The surface this binder covers is largely helical, with hydrophobic side chains lying among polar and acidic ones and loops at its edge. It belongs to a DUF3168 domain-containing protein from Rothia terrae, and the binder is a nanobody. All structures and outcomes here are computed predictions that have not been tested by experiment.

The target sequence, which may be one domain of the protein: MNPTEFVQTVLSQAIDVPVHSQVPLQVPDTFLLHTMTANRPVANGPVTASMDTSFAISVISPSNAKAFAIAQKVTEIFEDIYEQGKEVGSSGLAYFSAEMLPLKQPNVSAVTEKLSHQYNAQYRLIIT

The starting nanobody: EVQLVESGGGLVQAGGSLRLSCVASGIPLGILKMAWYRQPPGNERDWVATIFLRSTDYADSVKGRFTVSRDNAKNTLYLQMNSLEPEDTATYYCWDRLNSIWGQGTLVTVSS

The two are predicted to dock like this:
């Protein structure tokens, strides 16, 4: 399973708002966007055995409460993936969030062109 | 290409225990929302339990008696059924919500 499919599969089953890997033609008011920011083979391992992948996750909503709740849920989901990986030894998760930046006040989002709150985080996954 | 195969059903006395297995092929179970359903004779399928990542949920009628789990290395979903009652008699199915795929089912008969 490729890394984008992995993230889409997990998040779309866990998050009850639209989950996209690219900005859709009809932009929902509340949604999650995930973008692969890096993807490389695991060093010192078999070629193509595992991929070290980084994702930027953006949660966008006109409601700060919804955006924050969804962002927290995403964090819980990746923590569960990390703990599941430790139990089976099949994924090394180096979880880290680069930054979770709520806009100080609602601003017109470049993505939605509406007043929105946006929470951003970055995750890193080893996918085997 | 995705296939689910249940096994472990059979005849058991009331108060007994049974463990059902669902082996998946074509997709890793560990990232799927999976469920157990049961179909009593002459009735519709009823939800029994759901598992997703480390989260589990159960129908009220089976809470405390049934446990859903999985083994990701074997790509297998389990249903441990304890304190079985005649009302638990049914064909049990595993279900992959994302792909809308059912197994063929395994029959459990609980005698009084």
């Amino acid at each position: 399973m490729n890394p984008t499919e992995f993230v889409q599969t997990v998040l779309s089953q866990a998050i009850d708002v639209p989950v996209h890997s690219q900005v859709p033609l009809q932009v929902p008011d509340t949604f999650l966007l995930h973008t692969m920011t890096a993807n490389r083979p695991v060093a010192n391992g078999p070629v193509t055995a595992s991929m070290d992948t980084s994702f930027a996750i953006s949660v966008i909503s006109p409601s700060n409460a919804k955006a924050f709740a969804i962002a927290q849920k995403v964090t819980e989901i990746f923590e569960d993936i990390y703990e599941q990986g430790k139990e089976v030894g099949s994924s090394g998760l180096a979880y880290f969030s680069a930054e979770m930046l709520p806009l100080k006040q609602p601003n017109v989002s470049a993505v939605t062109e509406k007043l929105s709150h946006q929470y951003n985080a970055q995750y890193r996954l080893i996918i085997t | 290409e995705v296939q689910l195969v249940e096994s472990g059903g059979g005849l058991v006395q009331a108060g007994g225990s049974l463990r059902l297995s669902c082996v998946a092929s074509g997709i890793p179970l560990g990232i799927l929302k999976m469920a157990w359903y049961r179909q009593p004779p002459g009735n519709e399928r009823d939800w029994v339990a759901t598992i997703f990542l480390r989260s589990t949920d159960y129908a009220d009628s089976v809470k405390g008696r049934f446990t859903v789990s999985r083994d990701n290395a074997k790509n297998t979903l389990y249903l441990q059924m304890n304190s079985l009652e005649p009302e638990d008699t049914a064909t049990y199915y595993c279900w992959d919500r994302l792909n809308s795929i059912w197994g063929q089912g395994t029959l459990v008969t609980v005698s009084s």

Numbering runs sequentially along each chain, not by an antibody scheme. At the start, the binder's CDR1 rests Ile31 against the target's Met1, Phe6, Thr9 and Val10, and the backbones of Ile31 and Lys33 hydrogen-bond to target Gln13. In CDR2, Phe52 covers target Val10, Gln13 and Ala14, Leu53 meets Asp80 and Ile81, and Arg54 lies against Glu83. Framework Arg70 hydrogen-bonds to target Gln84. Each trial makes its substitutions in the best design so far, called the reference.

Which way does G30T move binding to the target? Predicted binding deteriorates. The binder's Gly30, in CDR1, only grazes target Gln84, and with threonine the complex can no longer be placed with confidence. A branched side chain may be hard to fit here, or the loop may need glycine's flexibility. The starting design remains the reference.

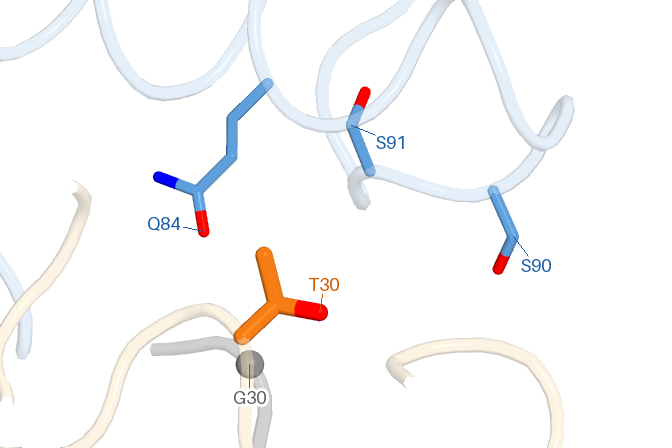
G30T beside target Gln84, Ser90 and Ser91, with the old side chain in gray, the new one in orange and the target's residues in blue. Only one of the repeated predictions is pictured each time, with dashes for its possible hydrogen bonds; some don't hold up in repeat predictions, and the text doesn't count them.

How does P28D alter the way the binder recognises the target? Recognition is predicted to improve. Pro28 in CDR1 has no lasting contact, whereas aspartate hydrogen-bonds to Ser91 in a target loop, a natural pairing of carboxylate and hydroxyl. The binder's Leu53, Asn72 and Leu98 also gain contacts with target Ile77, Ser90 and Gln13 respectively, suggesting that the whole nanobody settles more closely. This variant becomes the reference.

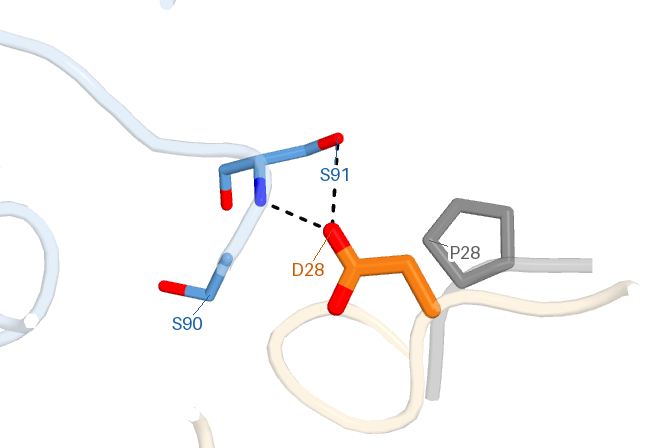
P28D with target Ser90 and Ser91.

Does G30I weaken the interaction between binder and target? Yes, the predicted interaction is much weaker. In the reference, the backbone of Gly30 hydrogen-bonds to target Gln84, but the isoleucine variant yields no reliable binding mode. Like threonine, isoleucine branches right next to the backbone, which probably suits this close approach poorly. Gly30 stays.

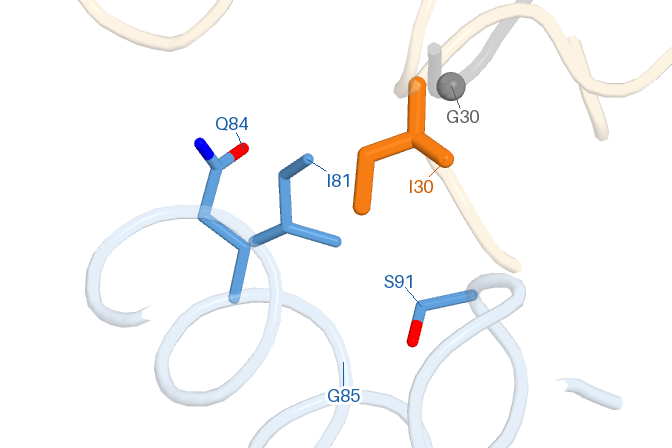
G30I among target Ile81, Gln84, Gly85 and Ser91.

In which direction does binding go with D28E and L98R together? It deteriorates in the prediction. The longer Glu28 loses aspartate's hydrogen bond to target Ser91. In CDR3, Arg98 keeps leucine's contact with target Gln13 and adds packing and a hydrogen bond to Thr9, but the binder's Lys33 loses a hydrogen bond to the Gln13 backbone. The effects of the two substitutions cannot be separated, and neither is kept.

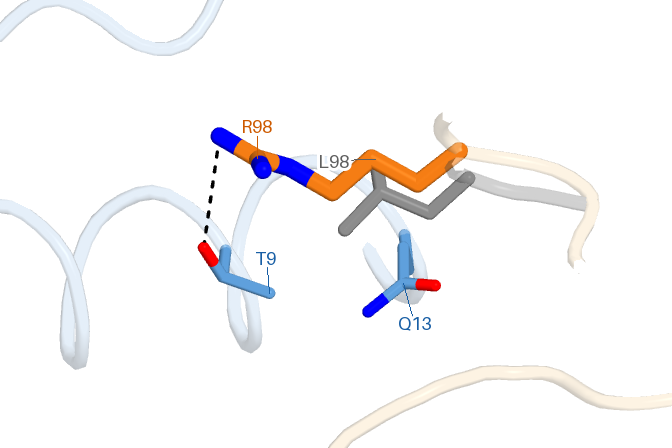
L98R with target Thr9 and Gln13.

What does F52L do to recognition of the target? Modelled recognition worsens. Leucine touches target Gln13 and Ala14 just as phenylalanine does, but the binder loses contacts elsewhere: Lys33 with the Gln13 backbone, Leu53 with Ile77, and Leu98 with Gln13. The broad aromatic ring may help seat the neighbouring loops in a way the smaller leucine cannot. Phe52 is retained.

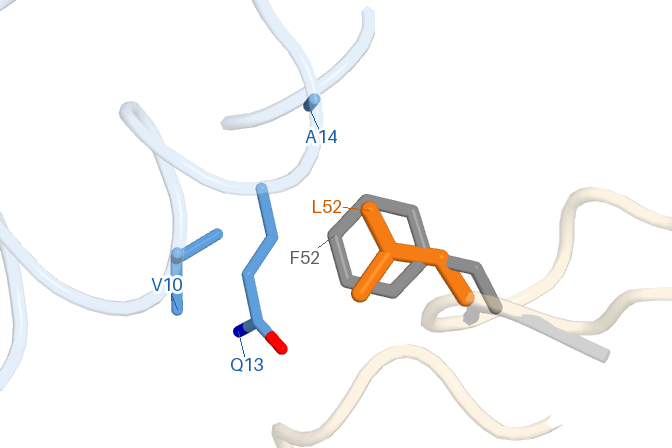
F52L against target Val10, Gln13 and Ala14.

Is the interaction weaker with L98T? Yes, it is predicted to weaken sharply. The binder's Leu98 leans on target Gln13, and with threonine in its place the docking becomes uncertain. Leucine and arginine both reach that glutamine, so the shorter threonine may simply fall short. The reference keeps Leu98.

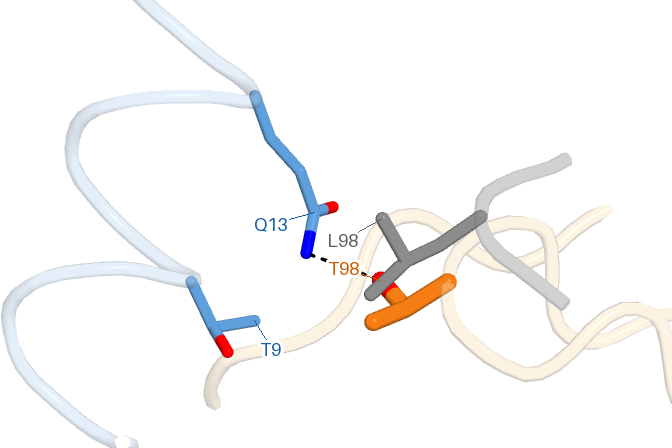
L98T near target Thr9 and Gln13.

Does D28T send binding up, down or neither? Computed binding falls steeply. Asp28 hydrogen-bonds to target Ser91, while the threonine variant has no dependable placement on the target. Threonine can form hydrogen bonds too, but its branched, uncharged side chain is apparently a poor stand-in for the carboxylate. Asp28 stays.

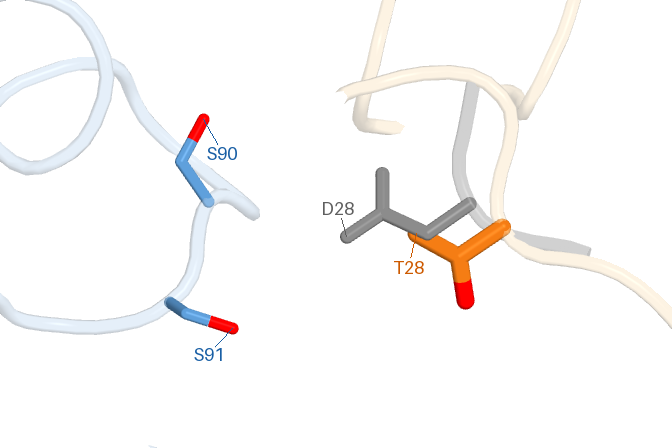
D28T next to target Ser90 and Ser91.

How does recognition change with L32Y? The prediction is that it improves. Leu32 in CDR1 only brushes target Thr9 and Gln13, whereas tyrosine settles against Thr9. The larger, flat ring plausibly bridges a gap to the helix, and its hydroxyl makes it comfortable in partly exposed surroundings. Tyr32 joins Asp28 in the new reference.

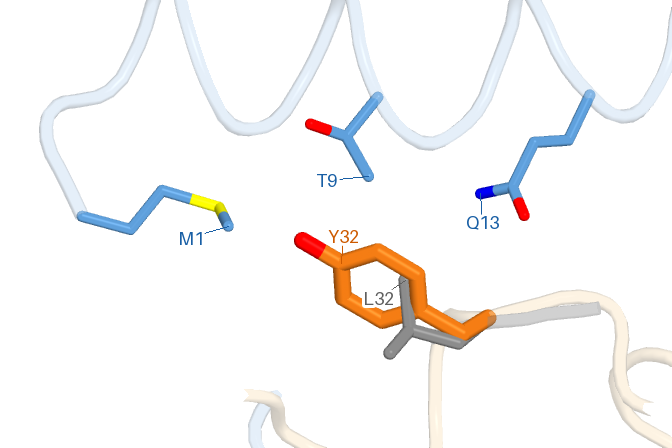
L32Y with target Met1, Thr9 and Gln13.

Does I31F loosen the binder's hold on the target? Yes, the modelled interaction weakens. Phenylalanine preserves the backbone hydrogen bond to target Gln13 and the packing against Phe6 and Val10, but loses isoleucine's contact with Met1. Both residues are hydrophobic, so the difference probably lies in shape, with the rigid ring fitting this patch less well. Ile31 remains.

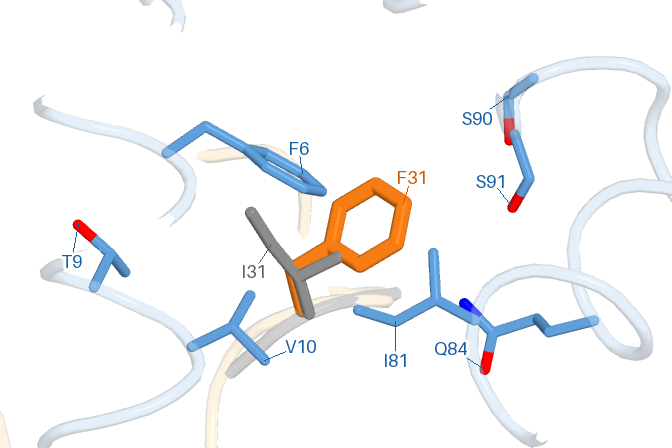
I31F with nearby target residues, including Phe6, Thr9, Val10 and Ile81.

Which way does binding shift with D28H? It is predicted to deteriorate greatly. Asp28 now nestles against target Ser91 and hydrogen-bonds to both its side chain and its backbone, while histidine makes only glancing contact. The binder's Lys33 also loses its bond to the Gln13 backbone. A bulkier ring with no negative charge seems unable to reproduce aspartate's fit, and the reference is unchanged.

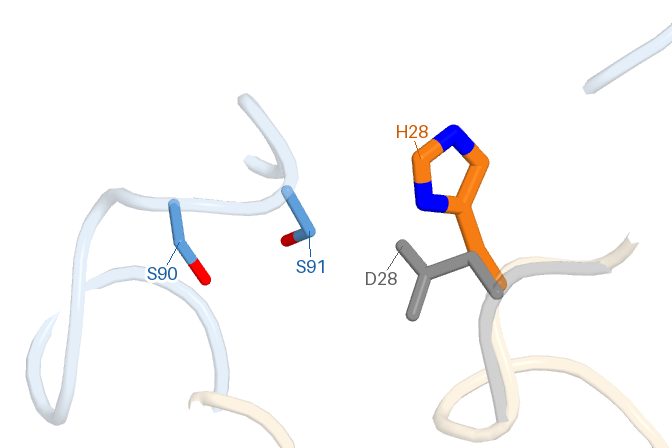
D28H beside target Ser90 and Ser91.

How do M34V and L53I together affect recognition? Predicted recognition improves. The binder's position 34 has no persistent target contact as either methionine or valine. In CDR2, Ile53 keeps leucine's contacts with target Asp80 and Ile81 but trades Ile77 for Gln84. The gain could come from that repacking or from an internal effect of Val34, since neither is tested alone. Both pass into the reference.

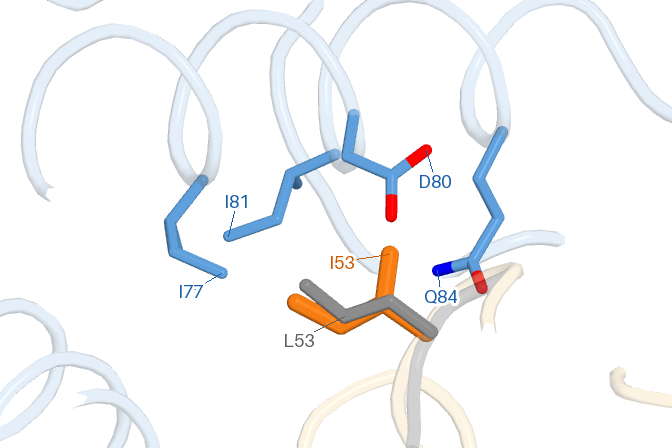
L53I against target Ile77, Asp80, Ile81 and Gln84.

Do G30A and S55R together weaken the interaction? No, the computed interaction is essentially unaffected. Ala30 keeps glycine's backbone hydrogen bond to target Gln84. In CDR2, Ser55 scarcely reaches target Asp80, whereas arginine forms a salt bridge with it but also approaches the positively charged target Lys73. Attraction and repulsion may cancel, though the pairing leaves that open. Neither substitution is adopted.

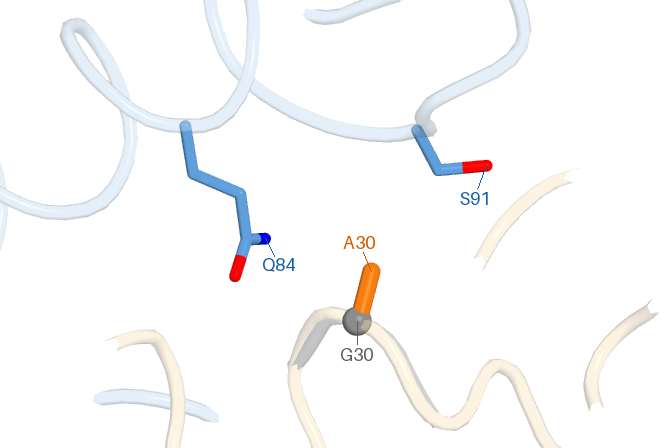
G30A with target Gln84 and Ser91.

In which direction do G30A and D57E together take binding? No clear change is predicted. Ala30 again holds the backbone bond to target Gln84, and position 57 in CDR2 makes no stable contact as aspartate or glutamate. Elsewhere, the binder's Arg54 gains a salt bridge with target Glu87 while Asp28 loses its hydrogen bond to Ser91, possibly an even trade. The reference stands.

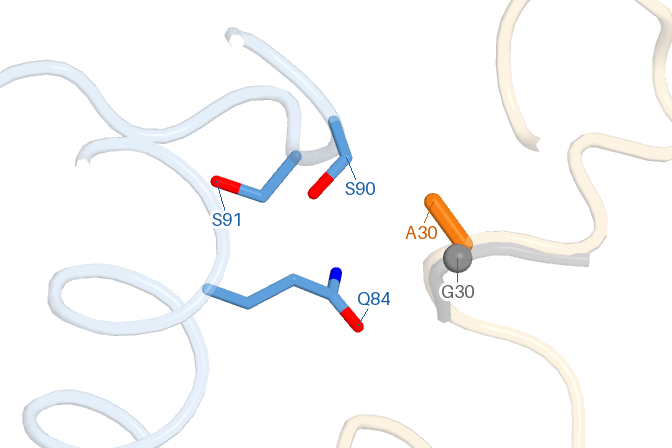
G30A near target Gln84, Ser90 and Ser91.

How does I31E alter recognition? It becomes far worse in the model. Ile31 sits against target Met1, Phe6 and Val10, with its backbone bonded to Gln13, and glutamate leaves the binder without a convincing position on the target. The likely reason is the cost of taking a charged group out of water and pressing it against hydrophobic side chains. Ile31 is kept.

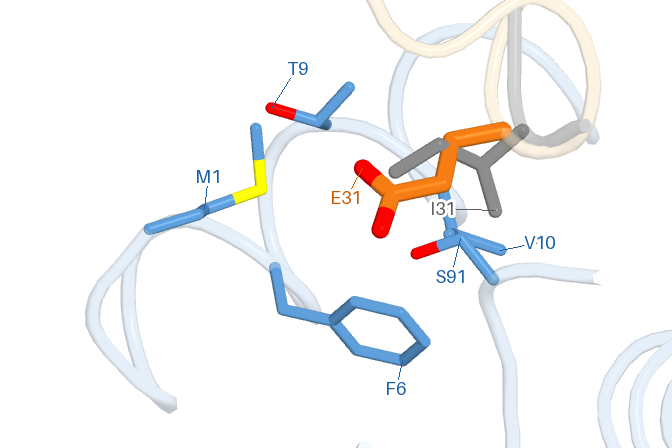
I31E, laid onto the earlier design's pose, with target Met1, Phe6, Thr9, Val10 and Ser91.

Does D57E on its own weaken the interaction? No, the predicted interaction is about the same. Neither acidic side chain engages the target steadily, and the charge is preserved. This also suggests that G30A is roughly neutral in the earlier pairing with D57E. The reference keeps Asp57.

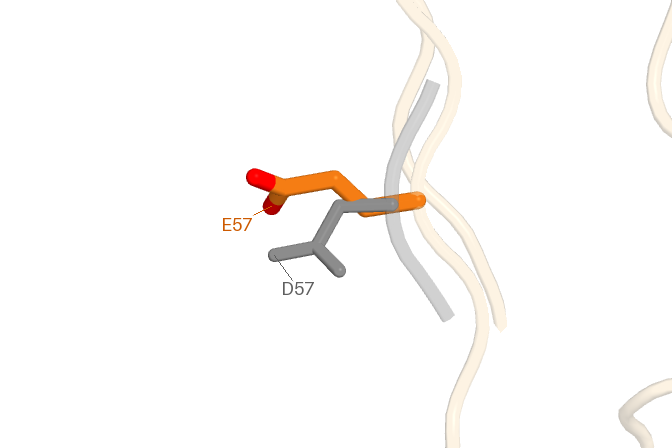
D57E, with no target residue close enough to be drawn.

Does R97H move binding in either direction? Modelled binding shows no real shift. Although it neighbours Leu98 in CDR3, the binder's position 97 has no consistent target contact as arginine or histidine, which probably explains why the change in size and charge matters so little. Arg97 stays.

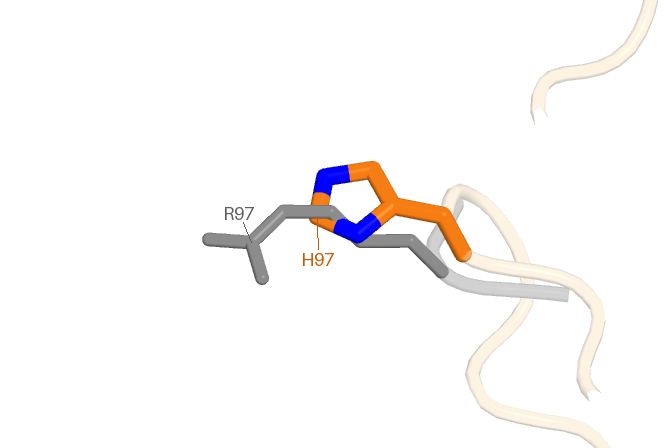
R97H, with no target residue near enough to be shown.

The best design overall carries P28D, L32Y, M34V and L53I. It is predicted to bind far better than the starting nanobody, with moderate confidence in the modelled interface.

Its sequence is: EVQLVESGGGLVQAGGSLRLSCVASGIDLGIYKVAWYRQPPGNERDWVATIFIRSTDYADSVKGRFTVSRDNAKNTLYLQMNSLEPEDTATYYCWDRLNSIWGQGTLVTVSS

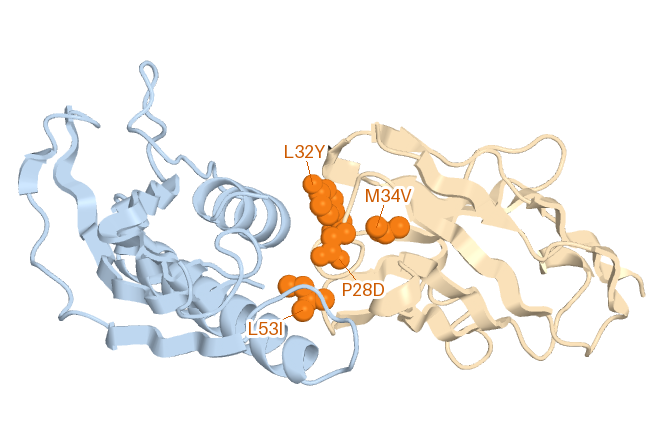
The whole final complex, with the target in pale blue, the binder in pale orange and the side chains that differ from the start as orange spheres.

For this target, the predictions favor a closely fitted CDR1. Binder position 28 does best with the short carboxylate of aspartate facing target Ser91. Position 30 should stay small, as glycine or probably alanine, with its backbone bonded to Gln84. Position 31 favors isoleucine against Met1, Phe6 and Val10, and position 32 favors tyrosine against Thr9.

Around target Gln13, the favored arrangement combines hydrogen bonds from the binder's Ile31 and Lys33 with packing from aromatic Phe52 and aliphatic Leu98. On the other helical stretch, the best design lays Ile53 across target Asp80, Ile81 and Gln84, with Val34 as its untested partner in the gain. It also pairs the binder's Arg54 with Asp80 in a salt bridge and uses framework Arg70 and Asn72 to meet Gln84 and Ser90, though no trial varies these three.

The predictions argue against threonine or histidine at binder position 28, branched side chains at 30, a negative charge or an aromatic ring at 31, and shrinking the side chain at 52 or 98. Positions 57 and 97, which lack steady target contacts, tolerate the substitutions tried but gain nothing from them.